# A helical minibinder against transcription elongation factor GreAB

The target, GreAB from Betaproteobacteria (possibly a single domain of it): MNTTLSNTERMLTEIDYFRLSKLDKLSYPIELEDGLDAAEVVDSAEIPDDVVTMNSLFVIADDTTGHRTQLRLCYPGNAAPAQGNISVLSPAGASMLGLRCGAIASWRSLQGEVRFARIVELLFQPEAAGDYSL

The starting binder, 86 residues long: SLEEAIEEIYRLGEEFEREIRRAPRSERVRIYLEYVERLRELARRYPEAAEHVEFVIELLDNIFYDEMGNYREIRRELERARRRRQ

Backbone model:
Amino acid sequence: MNTTLSNTERMLTEIDYFRLSKLDKLSYPIELEDGLDAAEVVDSAEIPDDVVTMNSLFVIADDTTGHRTQLRLCYPGNAAPAQGNISVLSPAGASMLGLRCGAIASWRSLQGEVRFARIVELLFQPEAAGDYSL
Amino acid sequence: SLEEAIEEIYRLGEEFEREIRRAPRSERVRIYLEYVERLRELARRYPEAAEHVEFVIELLDNIFYDEMGNYREIRRELERARRRRQ
Repeated sequence: MNTTLSNTERMLTEIDYFRLSKLDKLSYPIELEDGLDAAEVVDSAEIPDDVVTMNSLFVIADDTTGHRTQLRLCYPGNAAPAQGNISVLSPAGASMLGLRCGAIASWRSLQGEVRFARIVELLFQPEAAGDYSL
Repeated sequence: SLEEAIEEIYRLGEEFEREIRRAPRSERVRIYLEYVERLRELARRYPEAAEHVEFVIELLDNIFYDEMGNYREIRRELERARRRRQ
């Protein structure tokens, strides 16, 4: 059997879950809706330091080419393509929220293609630095 | 040069944000598709920059979703626009 889908658990801090729940749900891509429905919600102090949280700085890789990109996951209004800041409301950003290093994010692009990226490394996680205020 | 192409790729992302914000809603699909094509032309001309182009296209998607407001309806509008080109 060839199953390429990752059985990846998602984990969110209660603070991130609360703030995201206040966003207009009509703004949600399906990737965010699915992720919030499936996520394990934990205290901010208990989240593992290799989980992508809001405002985390992390590296993704294309598994086929090996090309690496540094990203920051941000709330809407803070998108800045020149700086690698992607919104959690984009399908790509939503698909990465709550994943651990080693997991593969998947999303459907506006071109209709399914895209994949592996979470390779967390460079900065606010929670690991003791910053719960965002 | 490759460095100049990479700078242009990111400049197009910033330019898109400004243009899409001021454009009437009826033009936003056309503008989005135009910028995607401009970026893909740069990837064809400079294959070493292709990862930057793909990154900026995903960020254009993010900006476009933010400006249009309804992600599911936007996906349907773009699918319809692509079918009409046939």

The site spans target strands bearing His67, Ile86 and Arg115, loops bearing Tyr28, Pro81 and Leu110, and nearby helical residues such as Pro91. The binder meets it mainly with its third and fourth helices. All structures and changes in binding here are predicted, and none is measured.

Each round mutates the running best, which begins as the starting binder.

## Around target Ser87, Arg108 and Ser27

Binder Asn62 rests on target Ser87 and Ser90, and binder Arg75 hydrogen-bonds to the target's Arg108 backbone. How does the variant with p.Asn62Ser and p.Arg75Asn compare with the running best?

Its predicted affinity is a close match, and the running best stays. Ser62 meets target Ile86 and hydrogen-bonds to the Ser87 backbone, while Asn75 only grazes target Leu110. Gains and losses may cancel.

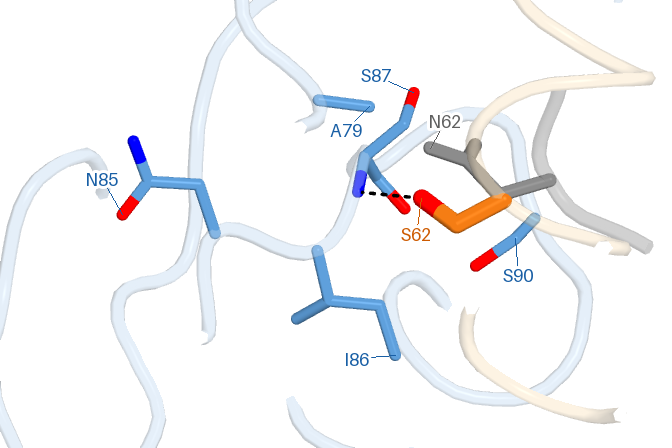
The p.Asn62Ser mutation near target Ile86, Ser87 and Ser90, with the old side chain gray, the new one orange and target residues blue. In every panel, a dashed line is a polar contact in that particular model; the discussion ignores those that don't recur across predictions.

Binder Gly69, in a loop, skims target Ser27. Is binding better after p.Gly69Tyr and p.Arg75Glu, or not?

Not better: it is predicted to be worse, with no reliable pose, and both are dropped. The loop may need glycine's flexibility, or the charge reversal may be unwelcome.

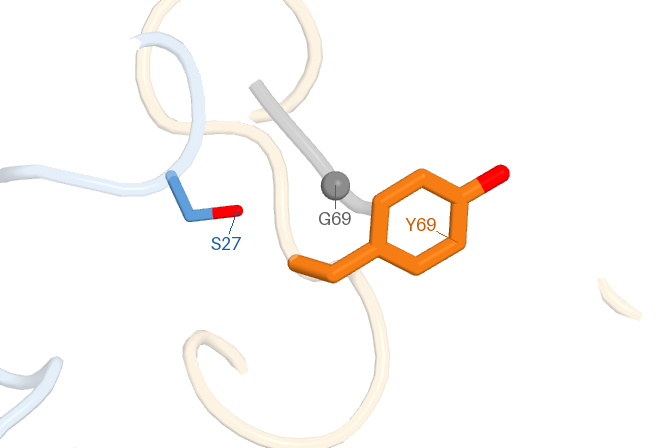
The p.Gly69Tyr mutation beside target Ser27.

## The His67 and Arg115 strands

Binder Phe55 lies against target Thr69, and binder Arg82 hydrogen-bonds to the target's Leu110 backbone. Do p.Phe55Arg and p.Arg82Phe make a weaker or stronger partner?

Stronger, the prediction says, and both carry forward. Arg55 lies along target His67 and hydrogen-bonds to it, Phe82 meets target Gln111, and binder Asp61 gains a hydrogen bond to Gln111. Arginine's long stem and polar tip plausibly suit histidine, though either mutation could drive the gain.

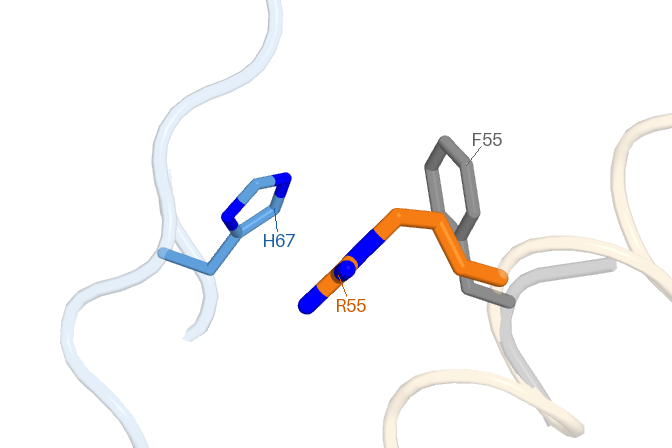
The p.Phe55Arg mutation beside target His67.

Binder Glu54 brushes target Arg115, while binder Glu58 forms a salt bridge with it and both packs against and hydrogen-bonds to target Trp107. How does affinity compare after p.Glu54Gln and p.Glu58Asp?

The variant is predicted to outperform the running best and replaces it. Gln54 settles against Arg115, and the shorter Asp58 keeps the salt bridge but leaves Trp107. Binder Arg40 also loses a salt bridge with target Glu113. A snugger fit around Arg115 may outweigh these losses.

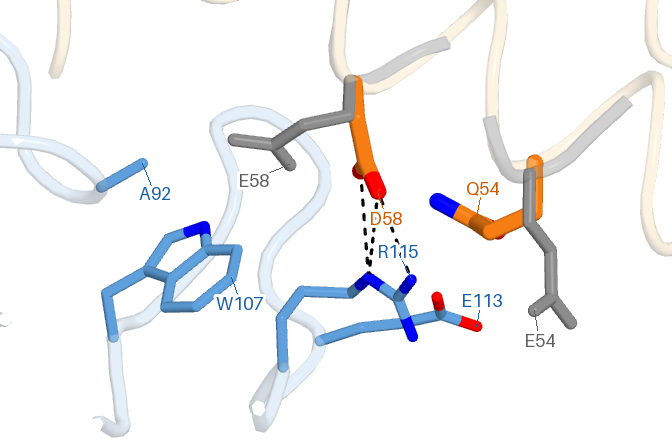
The p.Glu54Gln and p.Glu58Asp mutations with target Trp107, Glu113 and Arg115.

## The Leu110 loop and the Tyr28 region

Binder Asp61 sits against target Leu110, hydrogen-bonding to its backbone and to target Gln111. Binder Arg75 now bonds to the target's Ser109 backbone, near the like charge of Arg108. Do p.Asp61Ser and p.Arg75Ile improve binding, or not?

They do not. Predicted binding is far worse, no dependable pose emerges, and neither is kept. Serine may be too short to replace aspartate's bonds, and isoleucine's side chain cannot hydrogen-bond at all.

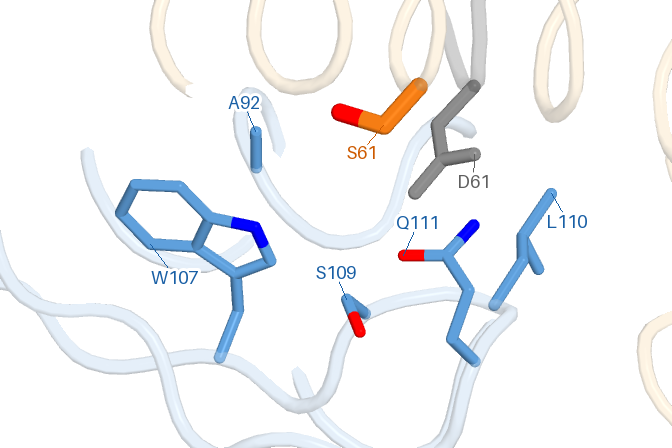
The p.Asp61Ser mutation near target Ser109, Leu110 and Gln111.

Binder Arg72 forms a salt bridge with target Glu33. Is a variant combining p.Arg72Phe with p.Asp61Met, at the Leu110 loop, weaker or stronger?

Much weaker, by prediction, and it is set aside without a credible pose. Two charged residues become hydrophobic, which would forfeit both the salt bridge and the bonds to the loop.

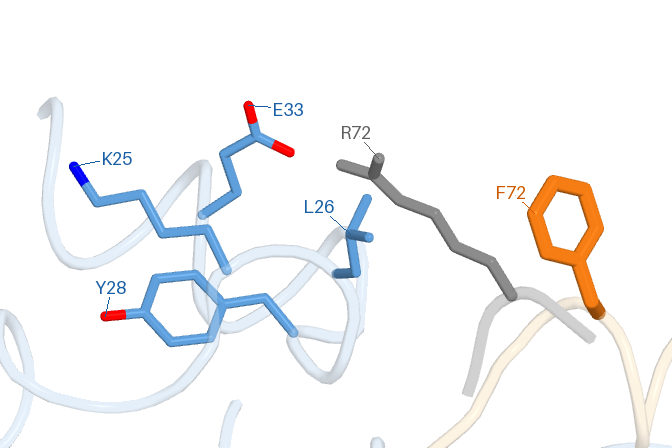
The p.Arg72Phe mutation near target Leu26, Tyr28 and Glu33.

Binder Tyr71 nestles against target Tyr28, Pro29 and Pro91. How does p.Tyr71Ser, paired with p.Asp61Gln at the Leu110 loop, compare with the running best?

It falls far short in predicted affinity, cannot be placed with confidence, and is discarded. Serine offers no ring to lay against the prolines. Glutamine is polar, but may lack the charge and short reach the loop prefers.

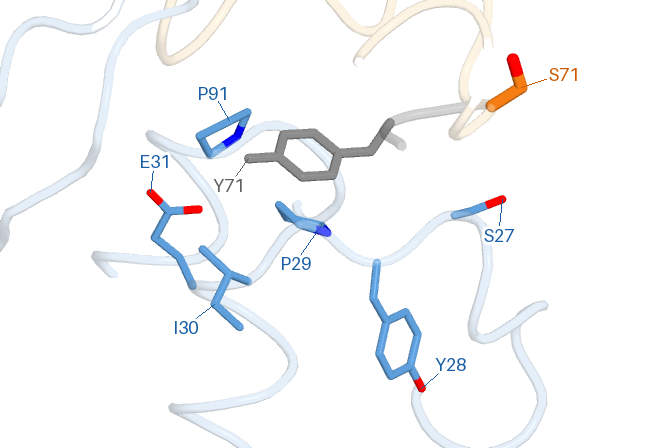
The p.Tyr71Ser mutation near target Tyr28, Pro29 and Pro91.

## From target Arg115 to Pro81

Binder Glu17 grazes target Ala82, and binder Gln54 leans on target Arg115. Is binding better after p.Glu17Ala and p.Gln54Arg?

Not better; it is predicted to be about unchanged, so the running best stands. Ala17 makes no lasting contact. Arg54 still lies against Arg115 despite their like charges, suggesting some tolerance here, although contacts with target Pro81, Pro91 and Tyr28 slip elsewhere.

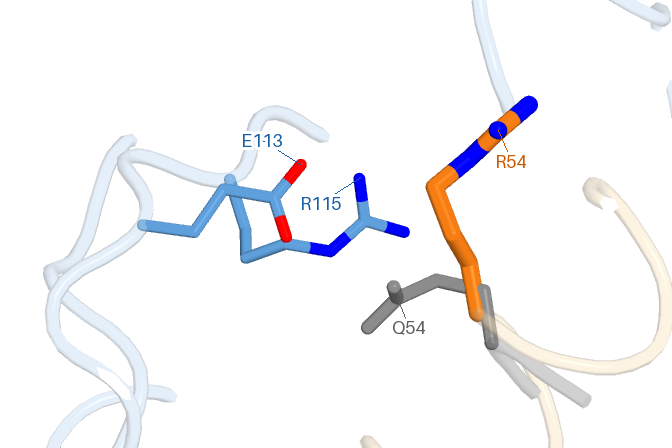
The p.Gln54Arg mutation with target Glu113 and Arg115.

Binder Ile57 just reaches target Gln111, and binder Asn62 now rests on target Pro81 and Ile86. Do p.Ile57Leu and p.Asn62Gln give a weaker or stronger partner?

Stronger, as modelled, and this becomes the running best. Leu57 remains marginal, while Gln62 keeps both contacts and adds a hydrogen bond to target Ser90. Its extra methylene probably supplies the reach, though leucine's greater helix propensity may also help.

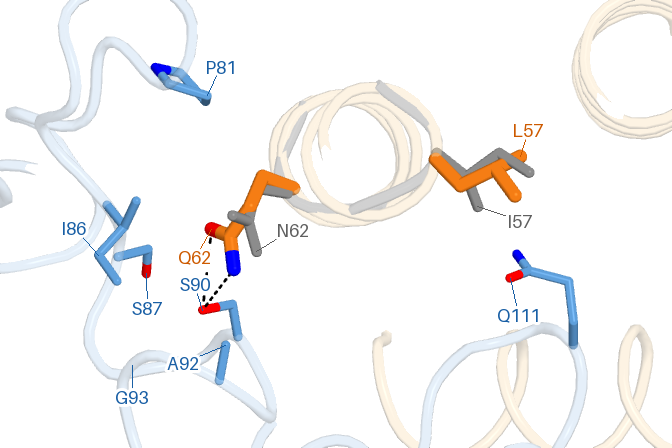
The p.Asn62Gln and p.Ile57Leu mutations with target Pro81, Ile86, Ser90 and Gln111.

Binder Leu59 presses on target Pro81, and binder Tyr71 on target Pro29. How does the variant with p.Leu59Phe and p.Tyr71Gln compare?

It is predicted to fall well below the running best, has no trustworthy pose, and is left behind. Phenylalanine may crowd Pro81. Both replacements of Tyr71 remove its ring and accompany large predicted losses, though neither comes alone.

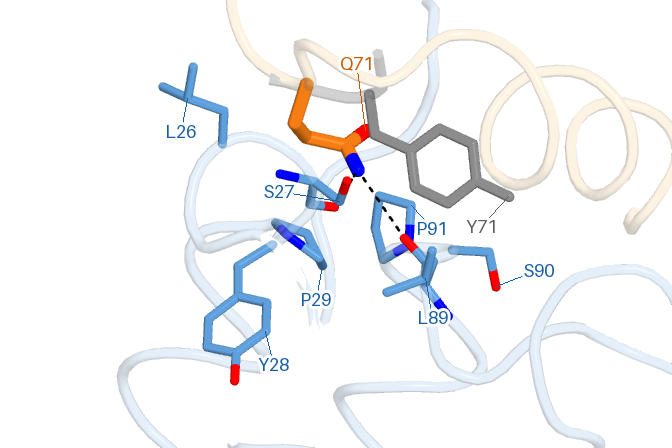
The p.Tyr71Gln mutation near target Tyr28, Pro29 and Pro91.

Binder Phe64 lies on target Leu110, and binder Asp66 skirts target Pro76, Ala79 and Pro81. Is binding better after p.Phe64Leu and p.Asp66Val, or not?

Better, yes, in the prediction, and both are adopted. Leu64 only brushes Leu110, but Val66 packs against Pro81, and binder Arg72 gains contact with target Leu26. Replacing a charge with a small hydrophobic group likely suits this nonpolar patch, though the mutations' shares are unknown.

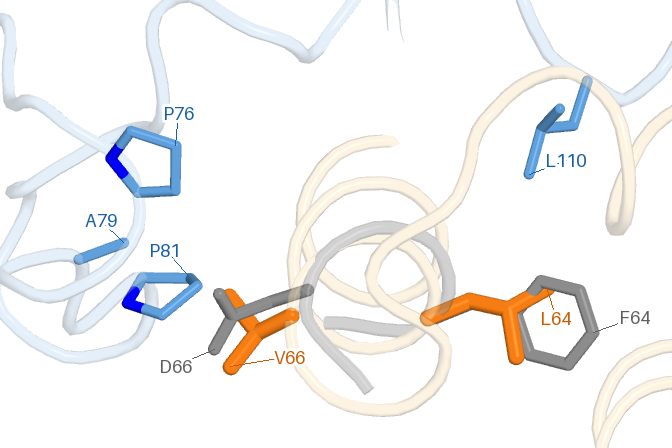
The p.Asp66Val and p.Phe64Leu mutations with target Pro76, Ala79, Pro81 and Leu110.

## Target Ser90, Leu26 and Gln111

Binder Gln62 bonds to target Ser90 while touching Pro81 and Ile86, and binder Arg72 rests on target Leu26. Is the variant with p.Gln62Leu and p.Arg72Gln weaker or stronger?

Far weaker, the modelling suggests, with no convincing pose, so it is not kept. Leucine cannot hydrogen-bond to Ser90, and glutamine at 72 lacks arginine's length and charge. Either could matter.

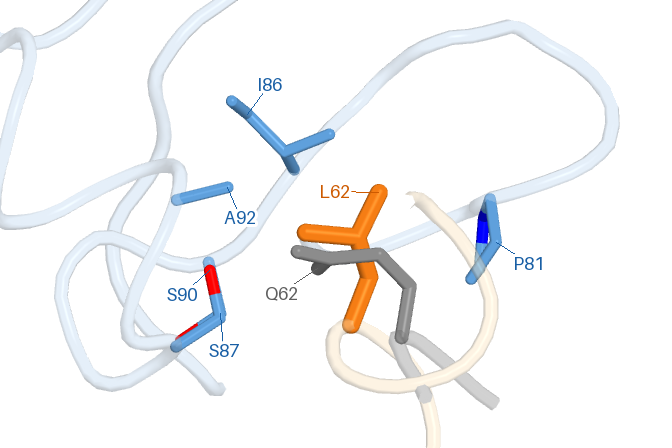
The p.Gln62Leu mutation near target Pro81, Ile86 and Ser90.

Binder Glu3 has no stable contact with the target. How does p.Glu3Arg, together with p.Arg72Gln beside target Leu26, compare with the running best?

Its predicted affinity is much lower, and the running best stays. Arg3 also stays clear of the target, while Gln72 trades Leu26 for a hydrogen bond to the target's Tyr28 backbone. Binder Tyr65 leaves target Pro91 and Leu110 for Leu89, and binder Arg40 loses target Gln111. Gln72 may unsettle the packing, though an indirect effect of Arg3 remains possible.

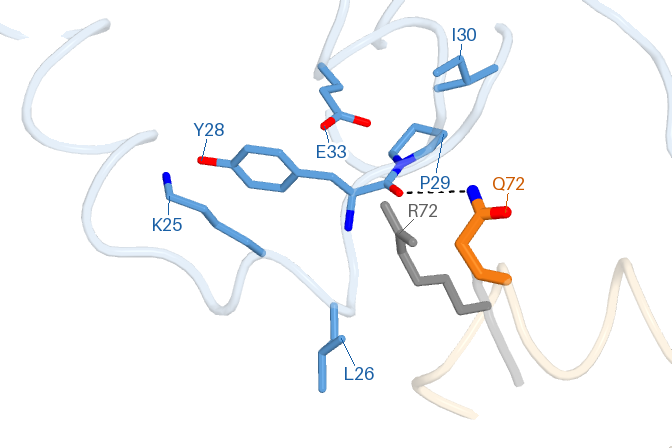
The p.Arg72Gln mutation near target Leu26, Tyr28 and Glu33.

Binder Val36 lightly touches target Gln111, and binder Arg75 now only skims target Ser109 and Leu110. Is binding better after p.Val36Ala and p.Arg75Lys?

No, it is predicted to be far worse, and both are dropped. Neither new residue holds a contact and the pose shifts, breaking binder Arg55's bond to target His67, Tyr71's contact with target Tyr28 and Arg40's with target Gln111. The faint original contacts do not explain so large a change; alanine might loosen the binder's own packing.

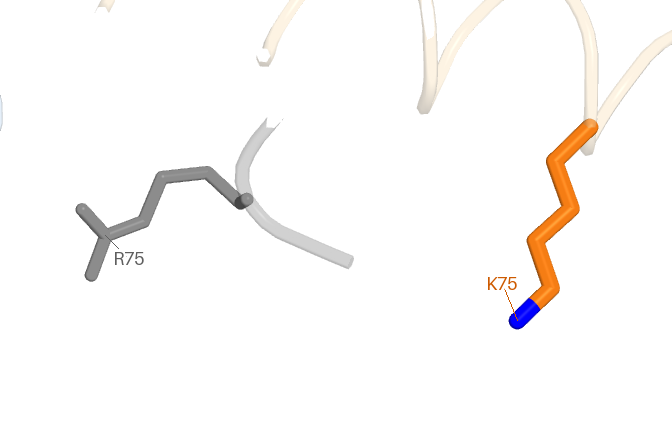
The p.Arg75Lys mutation, with no target residue near enough to draw.

Binder Glu17 still grazes target Ala82, and binder Asp61 still bonds to target Leu110 and Gln111. Do p.Glu17Gln and p.Asp61Lys make a weaker or stronger partner?

A much weaker one is predicted, with an uncertain pose, and it is discarded. Lysine cannot accept hydrogen bonds as aspartate does. Position 17 accepted alanine earlier, and every replacement of Asp61 accompanies a large predicted loss, so 61 is the likelier cause.

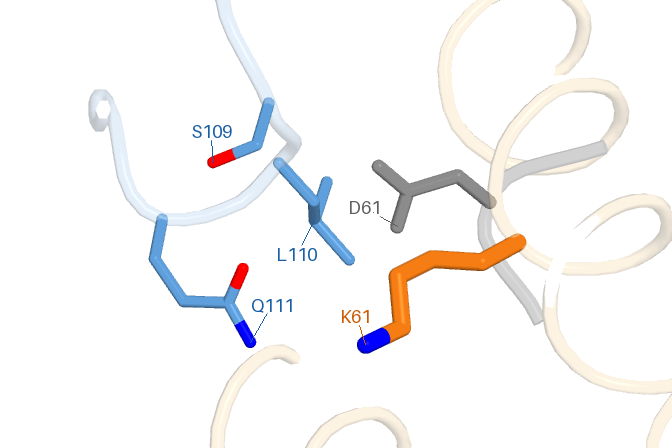
The p.Asp61Lys mutation near target Ser109, Leu110 and Gln111.

Binder Gln62 and Val66 both touch target Pro81, with Gln62 also bonding to target Ser90. How does affinity compare after p.Gln62Leu and p.Val66Ile?

It is computed to fall far short, no reliable pose is found, and neither is kept. Leu62 fares badly with both partner mutations, which points to a need for a polar group here, though the larger Ile66 may also crowd the patch.

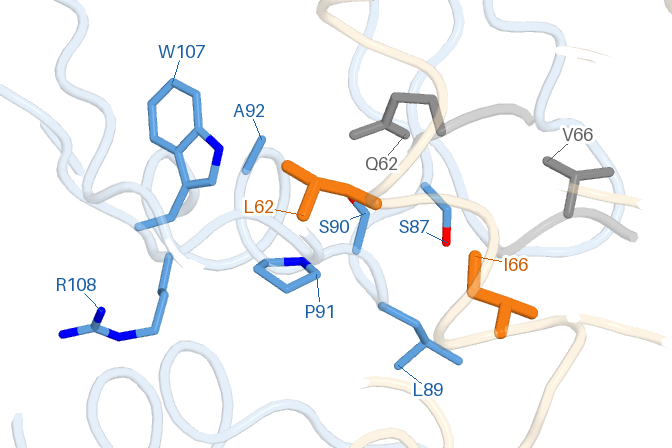
The p.Gln62Leu and p.Val66Ile mutations with target Ser87, Ser90 and Pro91.

## What the target wants

The best design carries p.Glu54Gln, p.Phe55Arg, p.Ile57Leu, p.Glu58Asp, p.Asn62Gln, p.Phe64Leu, p.Asp66Val and p.Arg82Phe. It is predicted to bind far better than the start, with a confidently modelled interface.

Its sequence: SLEEAIEEIYRLGEEFEREIRRAPRSERVRIYLEYVERLRELARRYPEAAEHVQRVLDLLDQILYVEMGNYREIRRELERAFRRRQ

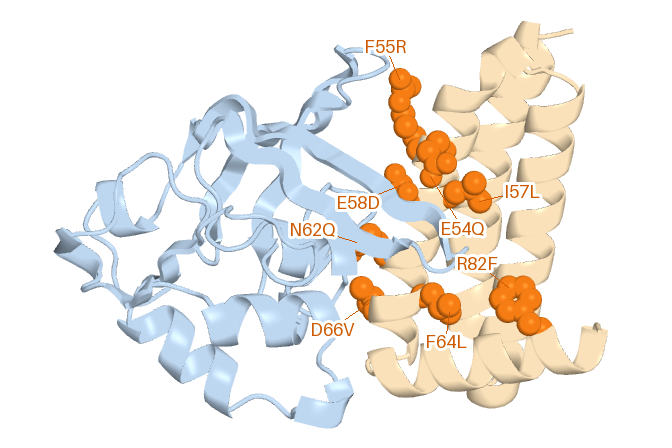
The final complex, with the target pale blue, the binder pale orange and side chains that differ from the start as orange spheres.

The predictions favor a third helix with well-placed polar groups: Asp61 bonding to target Leu110 and Gln111, Gln62 reaching target Ser90, Arg55 along target His67, and Asp58 with Gln54 at target Arg115.

Around these, they favor nonpolar packing. Binder Leu59, Ile63 and Val66 cover target Pro81, while binder Tyr32, Tyr65, Ile74 and Leu78 surround target Leu110. The ring of binder Tyr71 lies on target Tyr28 and Pro29, and the long Arg72 reaches target Leu26.

They disfavor replacing Asp61, putting leucine at 62, removing the ring at 71 or exchanging Arg72. Extra bulk at 59, 66 or 69 calls for caution, as does changing Val36 or Arg75 despite their slight contacts. Because mutations always come in pairs, each preference is an inference, best supported where it recurs with different partners, as at Asp61.